The target is a PDZ domain-containing protein from Clupeocephala.

Target sequence: MSKVIQKKNHWTTKVNECAVLKDARGDLNVQLLGGAENGEFAYIGQVNDGVVVYKNGKLTEGALILEVENLPISGLPLYDVQTVIKNCSGPIRLRTVRQGKR

Starting binder: LNLEKAEKVLEHAKRFLAVLFDDPENPRENFLEAMRDGELRYLFEGFVRNMARFYGFSEREAEEVLRFVKRRLAQ

Here is the predicted structure of the unmutated complex.
Amino acid sequence: MSKVIQKKNHWTTKVNECAVLKDARGDLNVQLLGGAENGEFAYIGQVNDGVVVYKNGKLTEGALILEVENLPISGLPLYDVQTVIKNCSGPIRLRTVRQGKR
Amino acid sequence: LNLEKAEKVLEHAKRFLAVLFDDPENPRENFLEAMRDGELRYLFEGFVRNMARFYGFSEREAEEVLRFVKRRLAQ
Repeated sequence: MSKVIQKKNHWTTKVNECAVLKDARGDLNVQLLGGAENGEFAYIGQVNDGVVVYKNGKLTEGALILEVENLPISGLPLYDVQTVIKNCSGPIRLRTVRQGKR
Repeated sequence: LNLEKAEKVLEHAKRFLAVLFDDPENPRENFLEAMRDGELRYLFEGFVRNMARFYGFSEREAEEVLRFVKRRLAQ
């Protein structure tokens, strides 16, 4: 057995999954930033730790948003990402990936 | 197919993979590894389709853009 199969596993160590609850007004209390209209990926801004309620997991500021529920939202304008979240009910599953820089 | 816009989608795809693998220097290796993982392939293809539609490609054209991006990254 002389061959070494090179594999990149970096993405799975940086992926974070959480479920966040909306408040009584339907708000996650999580800032969303970026989006395709800004030439950026949608990412997590300020997380108001005193107000945000998680079912499980935790959000990290600066992390890119990959999925909302089972919808891949990367590459969408921010408005569309916000609309997807607005139309969700119950705990909202988010999959994010930590960025390697600020 | 509008190649100028398709090239922009390709550049975004490289950046997306670079973030996922924390490696901006090896876009071909990032792409090949992503295609080995069905979940990553699904996320990547969704990203490319979303970016293509943002640049104004129709759904049919977005599939052509996806093929273009995959071909270029596999080279």

Every structure and effect described here is computed by prediction rather than measured.

## Leucine at 54

Would ordering F54L give a better binder than the starting design, our template? No, a worse one is predicted. In the binder's third helix, F54 rests against the target's A36, E37 and P77. With leucine there, the model cannot place the binder reliably, so the new contacts are unknown. The smaller side chain may cover this patch less well than a flat ring.

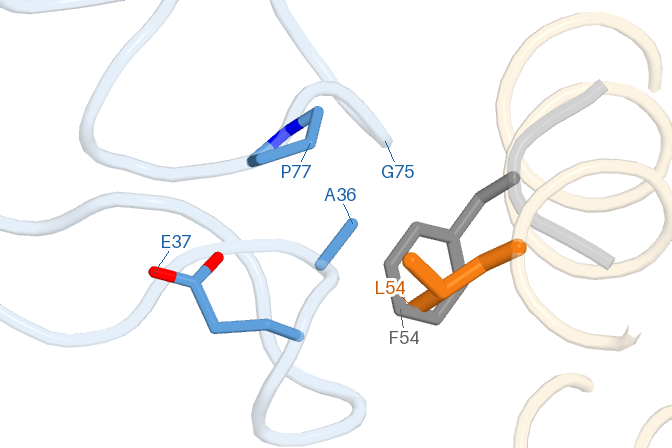
F54L beside target A36, E37, G75 and P77, with the old side chain gray, the new one orange and target residues blue. In every panel, a dashed line is a polar contact in that particular model; the description keeps to bonds found in a majority of the models.

## Tryptophan at 33

What happens to binding with E33W? It is predicted to increase. E33, in the binder's second helix, lies against target K7 and K8. Tryptophan keeps both contacts, adds V4 and hydrogen-bonds to the V4 backbone. Its broad ring probably suits the greasy stems of the lysines, enough to outweigh a lost hydrogen bond between binder V19 and target K14. E33W joins the template.

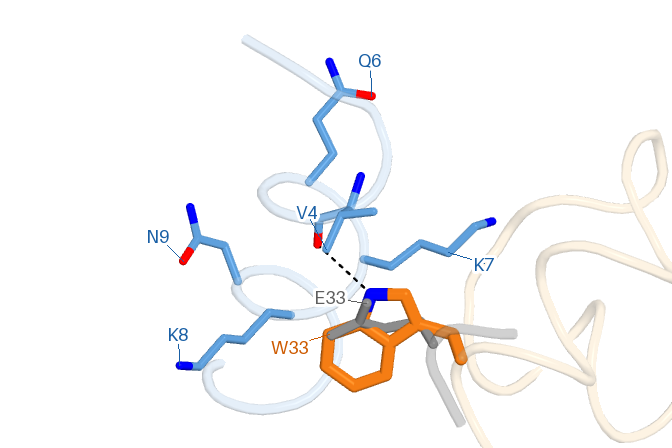
E33W with target V4, Q6, K7, K8 and N9.

## Valine at 46

If G46V were made, would the binder lose grip? Yes, its predicted grip loosens. G46, in helix 3, only grazes target P72 and S74. Valine makes real contact with P72, but binder R15 loses target F41, and binder F16 loses L66 and S74. Although other contacts form, a branched side chain here may nudge the binder off its seat.

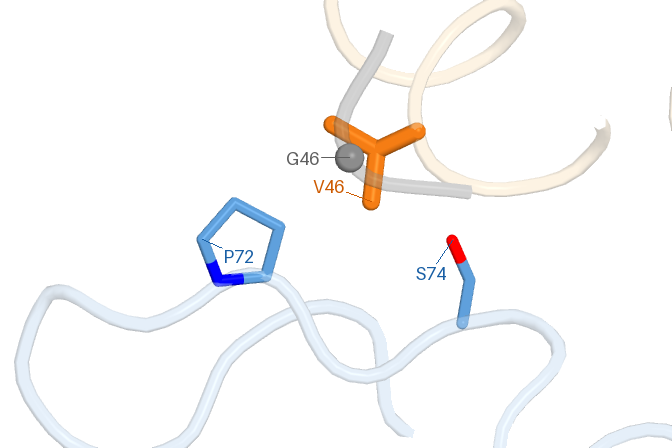
G46V next to target P72 and S74.

## Proline at 33

How does W33P look for binding? Poor, with binding expected to deteriorate. Of the tryptophan's target partners, V4, K7 and K8, proline retains only K8, and the hydrogen bond to V4 disappears. Proline also lacks the backbone NH that holds a helix together, so the cost may come from both lost surface and a disturbed helix 2.

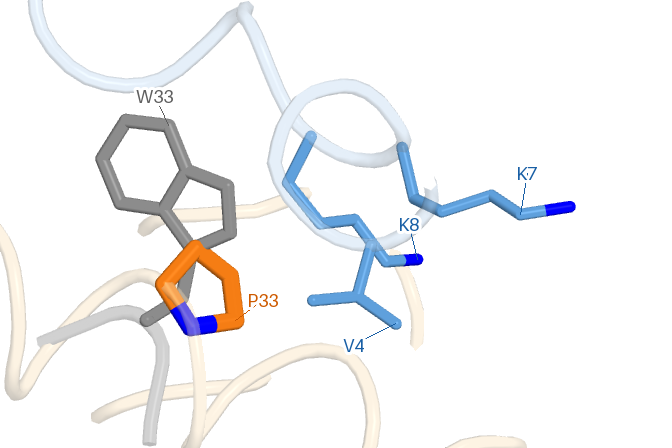
W33P with target V4, K7 and K8.

## Phenylalanine at 42

Would Y42F be a gain or a loss? A predicted gain. Y42, in helix 3, leans on target P72 and hydrogen-bonds to the backbone of N70. Phenylalanine gives up that bond and stays on P72, while binder V19 picks up target F41. The ring against proline seems to be what counts, and the hydroxyl may not repay the cost of shedding its water. The template now carries E33W and Y42F.

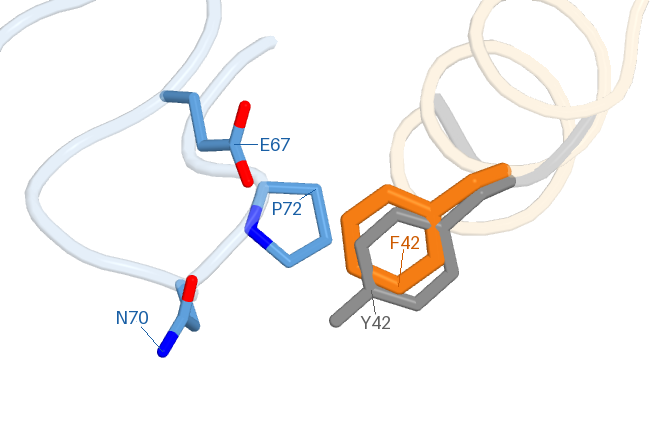
Y42F near target E67, N70 and P72.

## Methionine at 20

Following L20M, how does the binder compare with the template? It is predicted to bind far worse. L20, in helix 1, nestles against target W11 and L66. Methionine touches both and reaches V97 too, but binder F16 comes away from target L66 and S74. The longer, more flexible chain may disturb the neighboring packing, though the contacts hardly explain so large a drop.

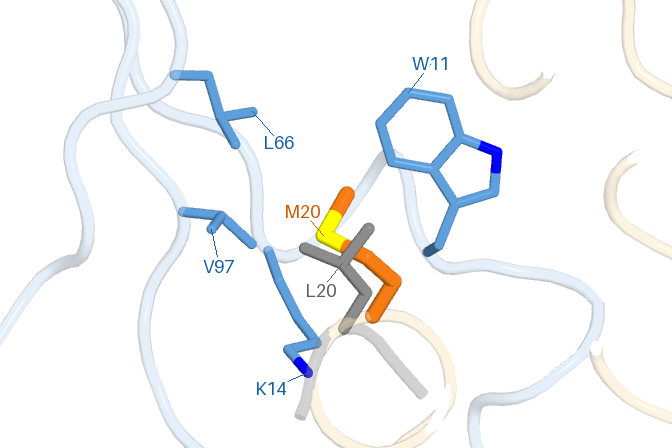
L20M among target W11, K14, L66 and V97.

## Histidine at 47

Would ordering F47H give a better binder? No, an equivalent one is predicted. F47, in helix 3, sits on target F41, S74 and G75. Histidine still meets F41 and S74, and forms hydrogen bonds to the S74 side chain and the backbones of S74 and G75. In this pose, polar bonds plausibly make up for a less hydrophobic ring. The template keeps F47.

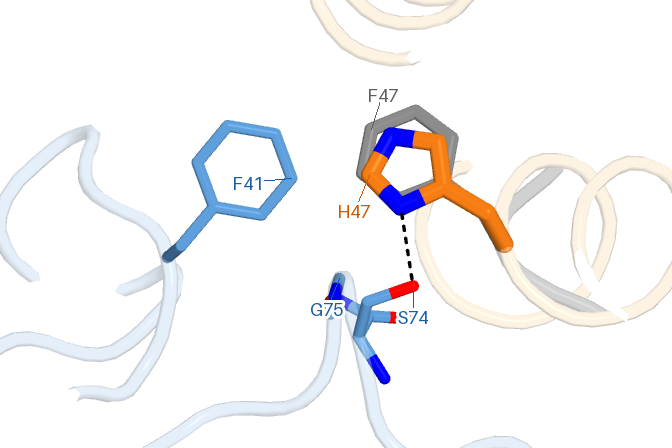
F47H against target F41, S74 and G75.

## Tryptophan at 54

What does F54W do to binding? Predicted binding decreases sharply. Tryptophan touches the same target residues as phenylalanine, A36, E37 and P77, so the local contacts do not explain the loss. Farther away, binder V19 leaves target F41, and binder E29 leaves K3 and K7. With leucine also faring worse, this site appears particular about size and shape.

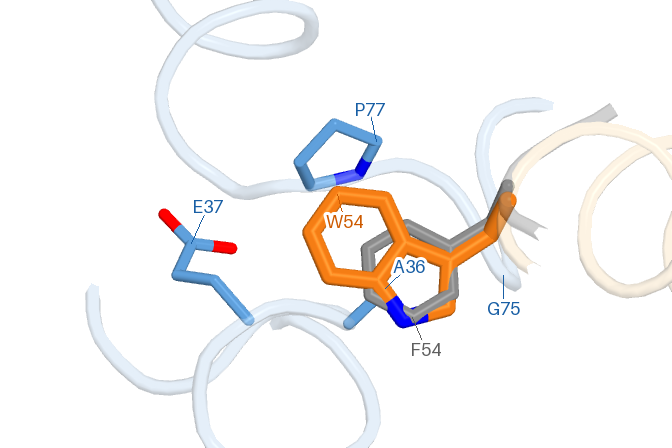
F54W beside target A36, E37, G75 and P77.

## Histidine at 30

Would N30H cost the binder its grip? Yes, the modelled grip loosens. N30, in helix 2, hydrogen-bonds to target K7, whereas histidine finds no lasting partner. Binder F21 and D23 also let go of K7, the latter losing a salt bridge, and binder L20 leaves target W11. The compact amide may help organize this polar edge of the interface.

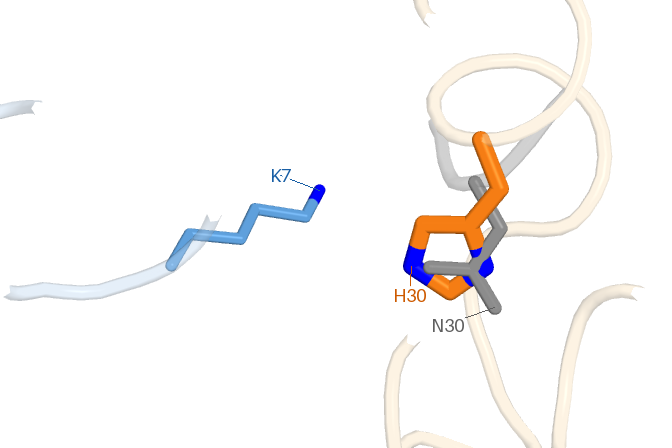
N30H and target K7.

## Threonine at 16

How does F16T look for binding? Very poor, with a steep predicted decline. F16 extends from helix 1 to target F41, L66 and S74. The threonine variant has no trustworthy pose from which to read new contacts. A short side chain that branches near the backbone may fail to reach the target, and it is also less comfortable in a helix.

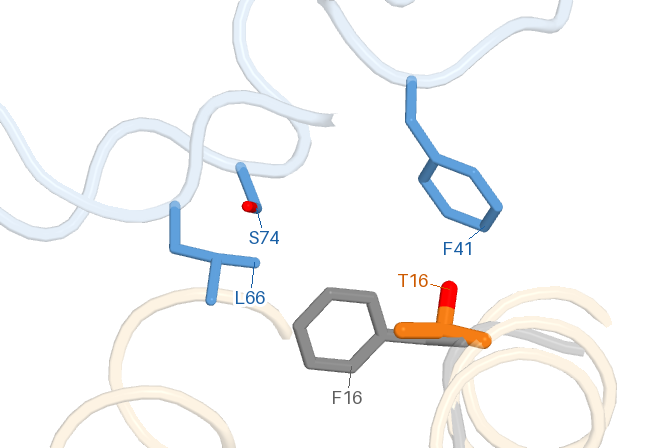
F16T, with the variant laid onto the earlier design's pose, near target F41, L66 and S74.

## Glutamine at 40

Would L40Q be a gain or a loss? A large loss, by prediction. L40, early in helix 3, presses on target W11. Glutamine stays there, adds T12 and hydrogen-bonds to H10. Those extra contacts apparently cannot replace the fit of leucine's hydrophobic branch against the tryptophan ring.

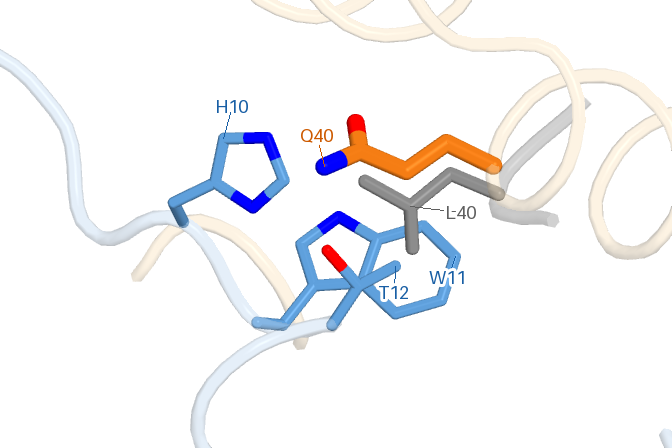
L40Q with target H10, W11 and T12.

## Glutamine at 16

With F16Q, how does the binder compare with the template? It is predicted to bind better. Where phenylalanine touched target F41, L66 and S74, glutamine lies along E40 and F41 and hydrogen-bonds to the F41 backbone. The binder shifts: its H12 reaches target G39 and its L20 gains F41 and Q99, while its F21 and D23 release K7.

Glutamine is longer than threonine, which may be why it can find that backbone partner, though the whole rearrangement could contribute. F16Q is carried forward with E33W and Y42F.

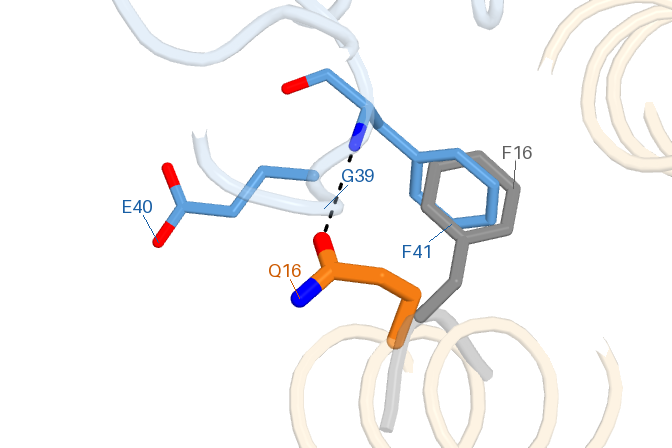
F16Q, with the old binder laid onto the new pose, beside target G39, E40 and F41.

## Alanine at 40

Would ordering L40A give a better binder? No, a much worse one is expected. Alanine still touches target W11, as leucine did, but the pose moves. Binder L20 loses target F41 and Q99, and binder D37 loses its hydrogen bond to T13. Taken with L40Q, this suggests that position 40 needs both bulk and hydrophobic character.

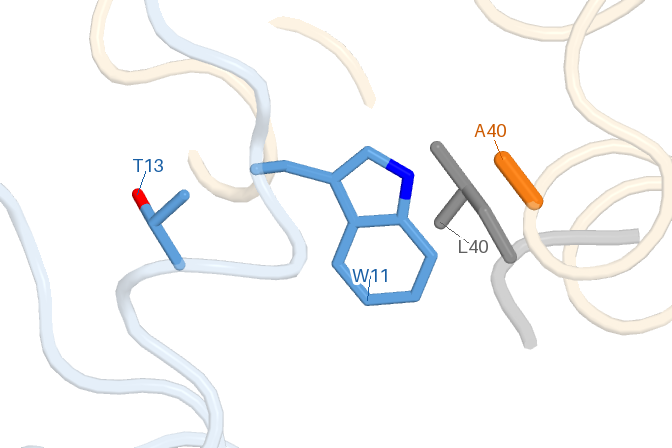
L40A near target W11 and T13.

## Arginine at 29

What happens to binding with E29R? In the prediction, it stays put. In the current pose, neither glutamate nor arginine at this helix 2 position holds a steady contact with the target. That probably explains why reversing the charge matters so little. The template keeps E29.

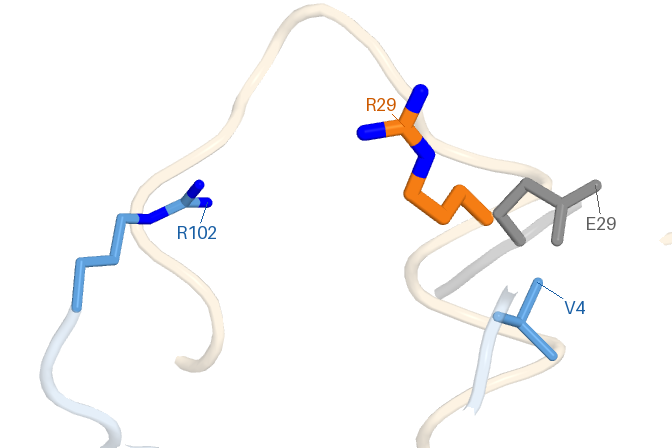
E29R with target V4 and R102.

## Serine at 43

If L43S were made, would the binder lose grip? Yes, its predicted grip loosens greatly. L43, in helix 3, fits among target F41, L64, L66 and S74, and its backbone hydrogen-bonds to S74. Serine merely brushes L66 and S74, and the binder shifts. A small polar side chain likely leaves this mostly hydrophobic patch unfilled.

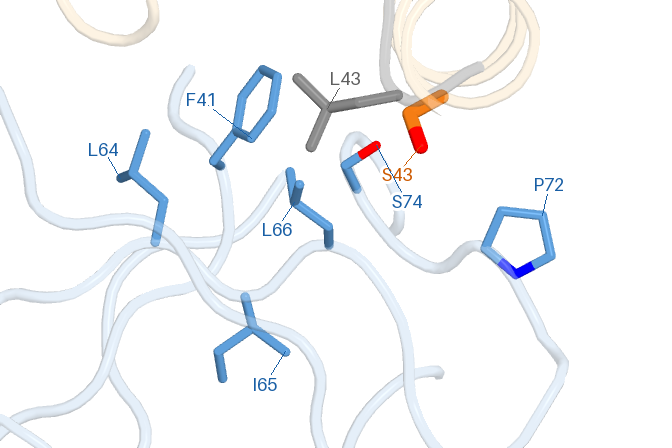
L43S among target F41, L64, I65, L66, P72 and S74.

## Histidine at 47 with Q16 present

How does F47H look on the current template? Very poor: predicted binding deteriorates heavily. F47 now spans target G39, E40, F41, S74 and G75. Histidine again hydrogen-bonds to S74 and G75, but loses G39 and E40. The pose shifts, and binder Q16 loses its bond to the target's F41 backbone.

The same edit was neutral before F16Q. The arrangement built around Q16 seems to depend more on this phenyl ring, a reminder that an edit's effect belongs to the design it was tested in.

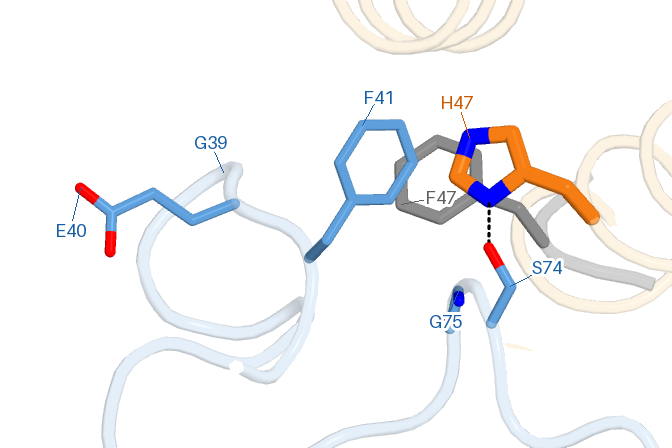
F47H with target G39, E40, F41, S74 and G75.

## Glutamine at 47

Would F47Q be a gain or a loss? A large predicted loss. Of phenylalanine's target partners, glutamine keeps only F41 and S74. The binder moves again, its Q16 trading the F41 backbone bond for one to target S74, and its L20 leaving F41. As with histidine on this template, a polar replacement seems unable to support the surrounding contacts.

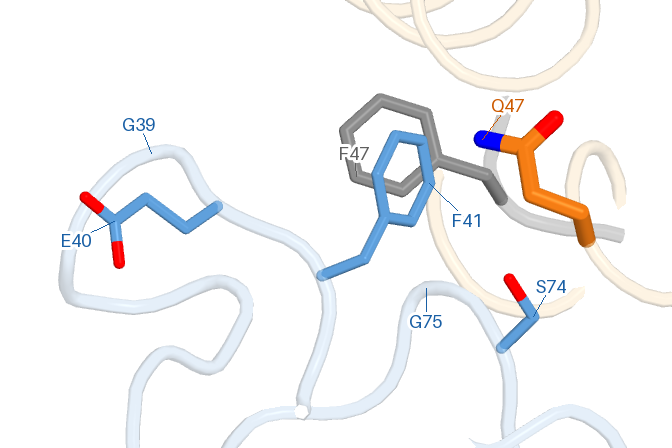
F47Q with target G39, E40, F41, S74 and G75.

## Phenylalanine at 20

Following L20F, how does the binder compare with the template? Its computed binding is far worse. L20 now touches target W11, F41 and Q99. Phenylalanine keeps W11 but swaps the other two for L64. Since methionine also fared badly, hydrophobicity alone looks insufficient, and leucine's compact, branched shape probably matters.

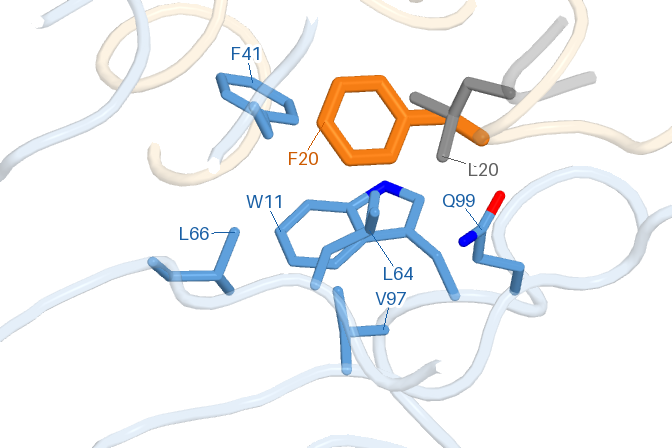
L20F among target W11, F41, L64, L66, V97 and Q99.

## What this target wants

The best design combines F16Q, E33W and Y42F. It is predicted to bind far better than the start, with a confidently modelled interface.

Final binder: LNLEKAEKVLEHAKRQLAVLFDDPENPRENFLWAMRDGELRFLFEGFVRNMARFYGFSEREAEEVLRFVKRRLAQ

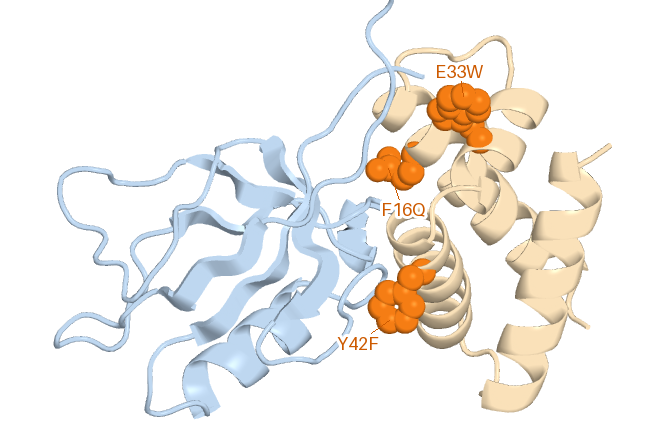
The whole final complex, with the target pale blue, the binder pale orange and the side chains that differ from the start as orange spheres.

The predictions favor a closely fitted hydrophobic center, with binder leucines at 20 and 40 against target W11 and another at 43 against F41, L64 and L66. Along helix 3 they favor phenylalanine at 42 on target P72, at 47 across G39 to F41, S74 and G75, and at 54 over A36, E37 and P77. Tryptophan is favored at 33, where it ends up on target W11, having first been modelled against V4, K7 and K8.

The favored polar residues have specific partners: binder Q16 bonds to the target's F41 backbone, and binder N30 to target R102 in the final pose. Position 29 tolerates either charge tried.

The predictions argue against shrinking the central leucines or making them polar, and against replacing L20 or F54 with other hydrophobic shapes of the kinds tried. They also disfavor valine at 46, proline at 33, threonine at 16, histidine at 30 and, once Q16 is present, a polar residue at 47. Throughout, a snug fit tends to be favored over simply adding contacts or hydrogen bonds.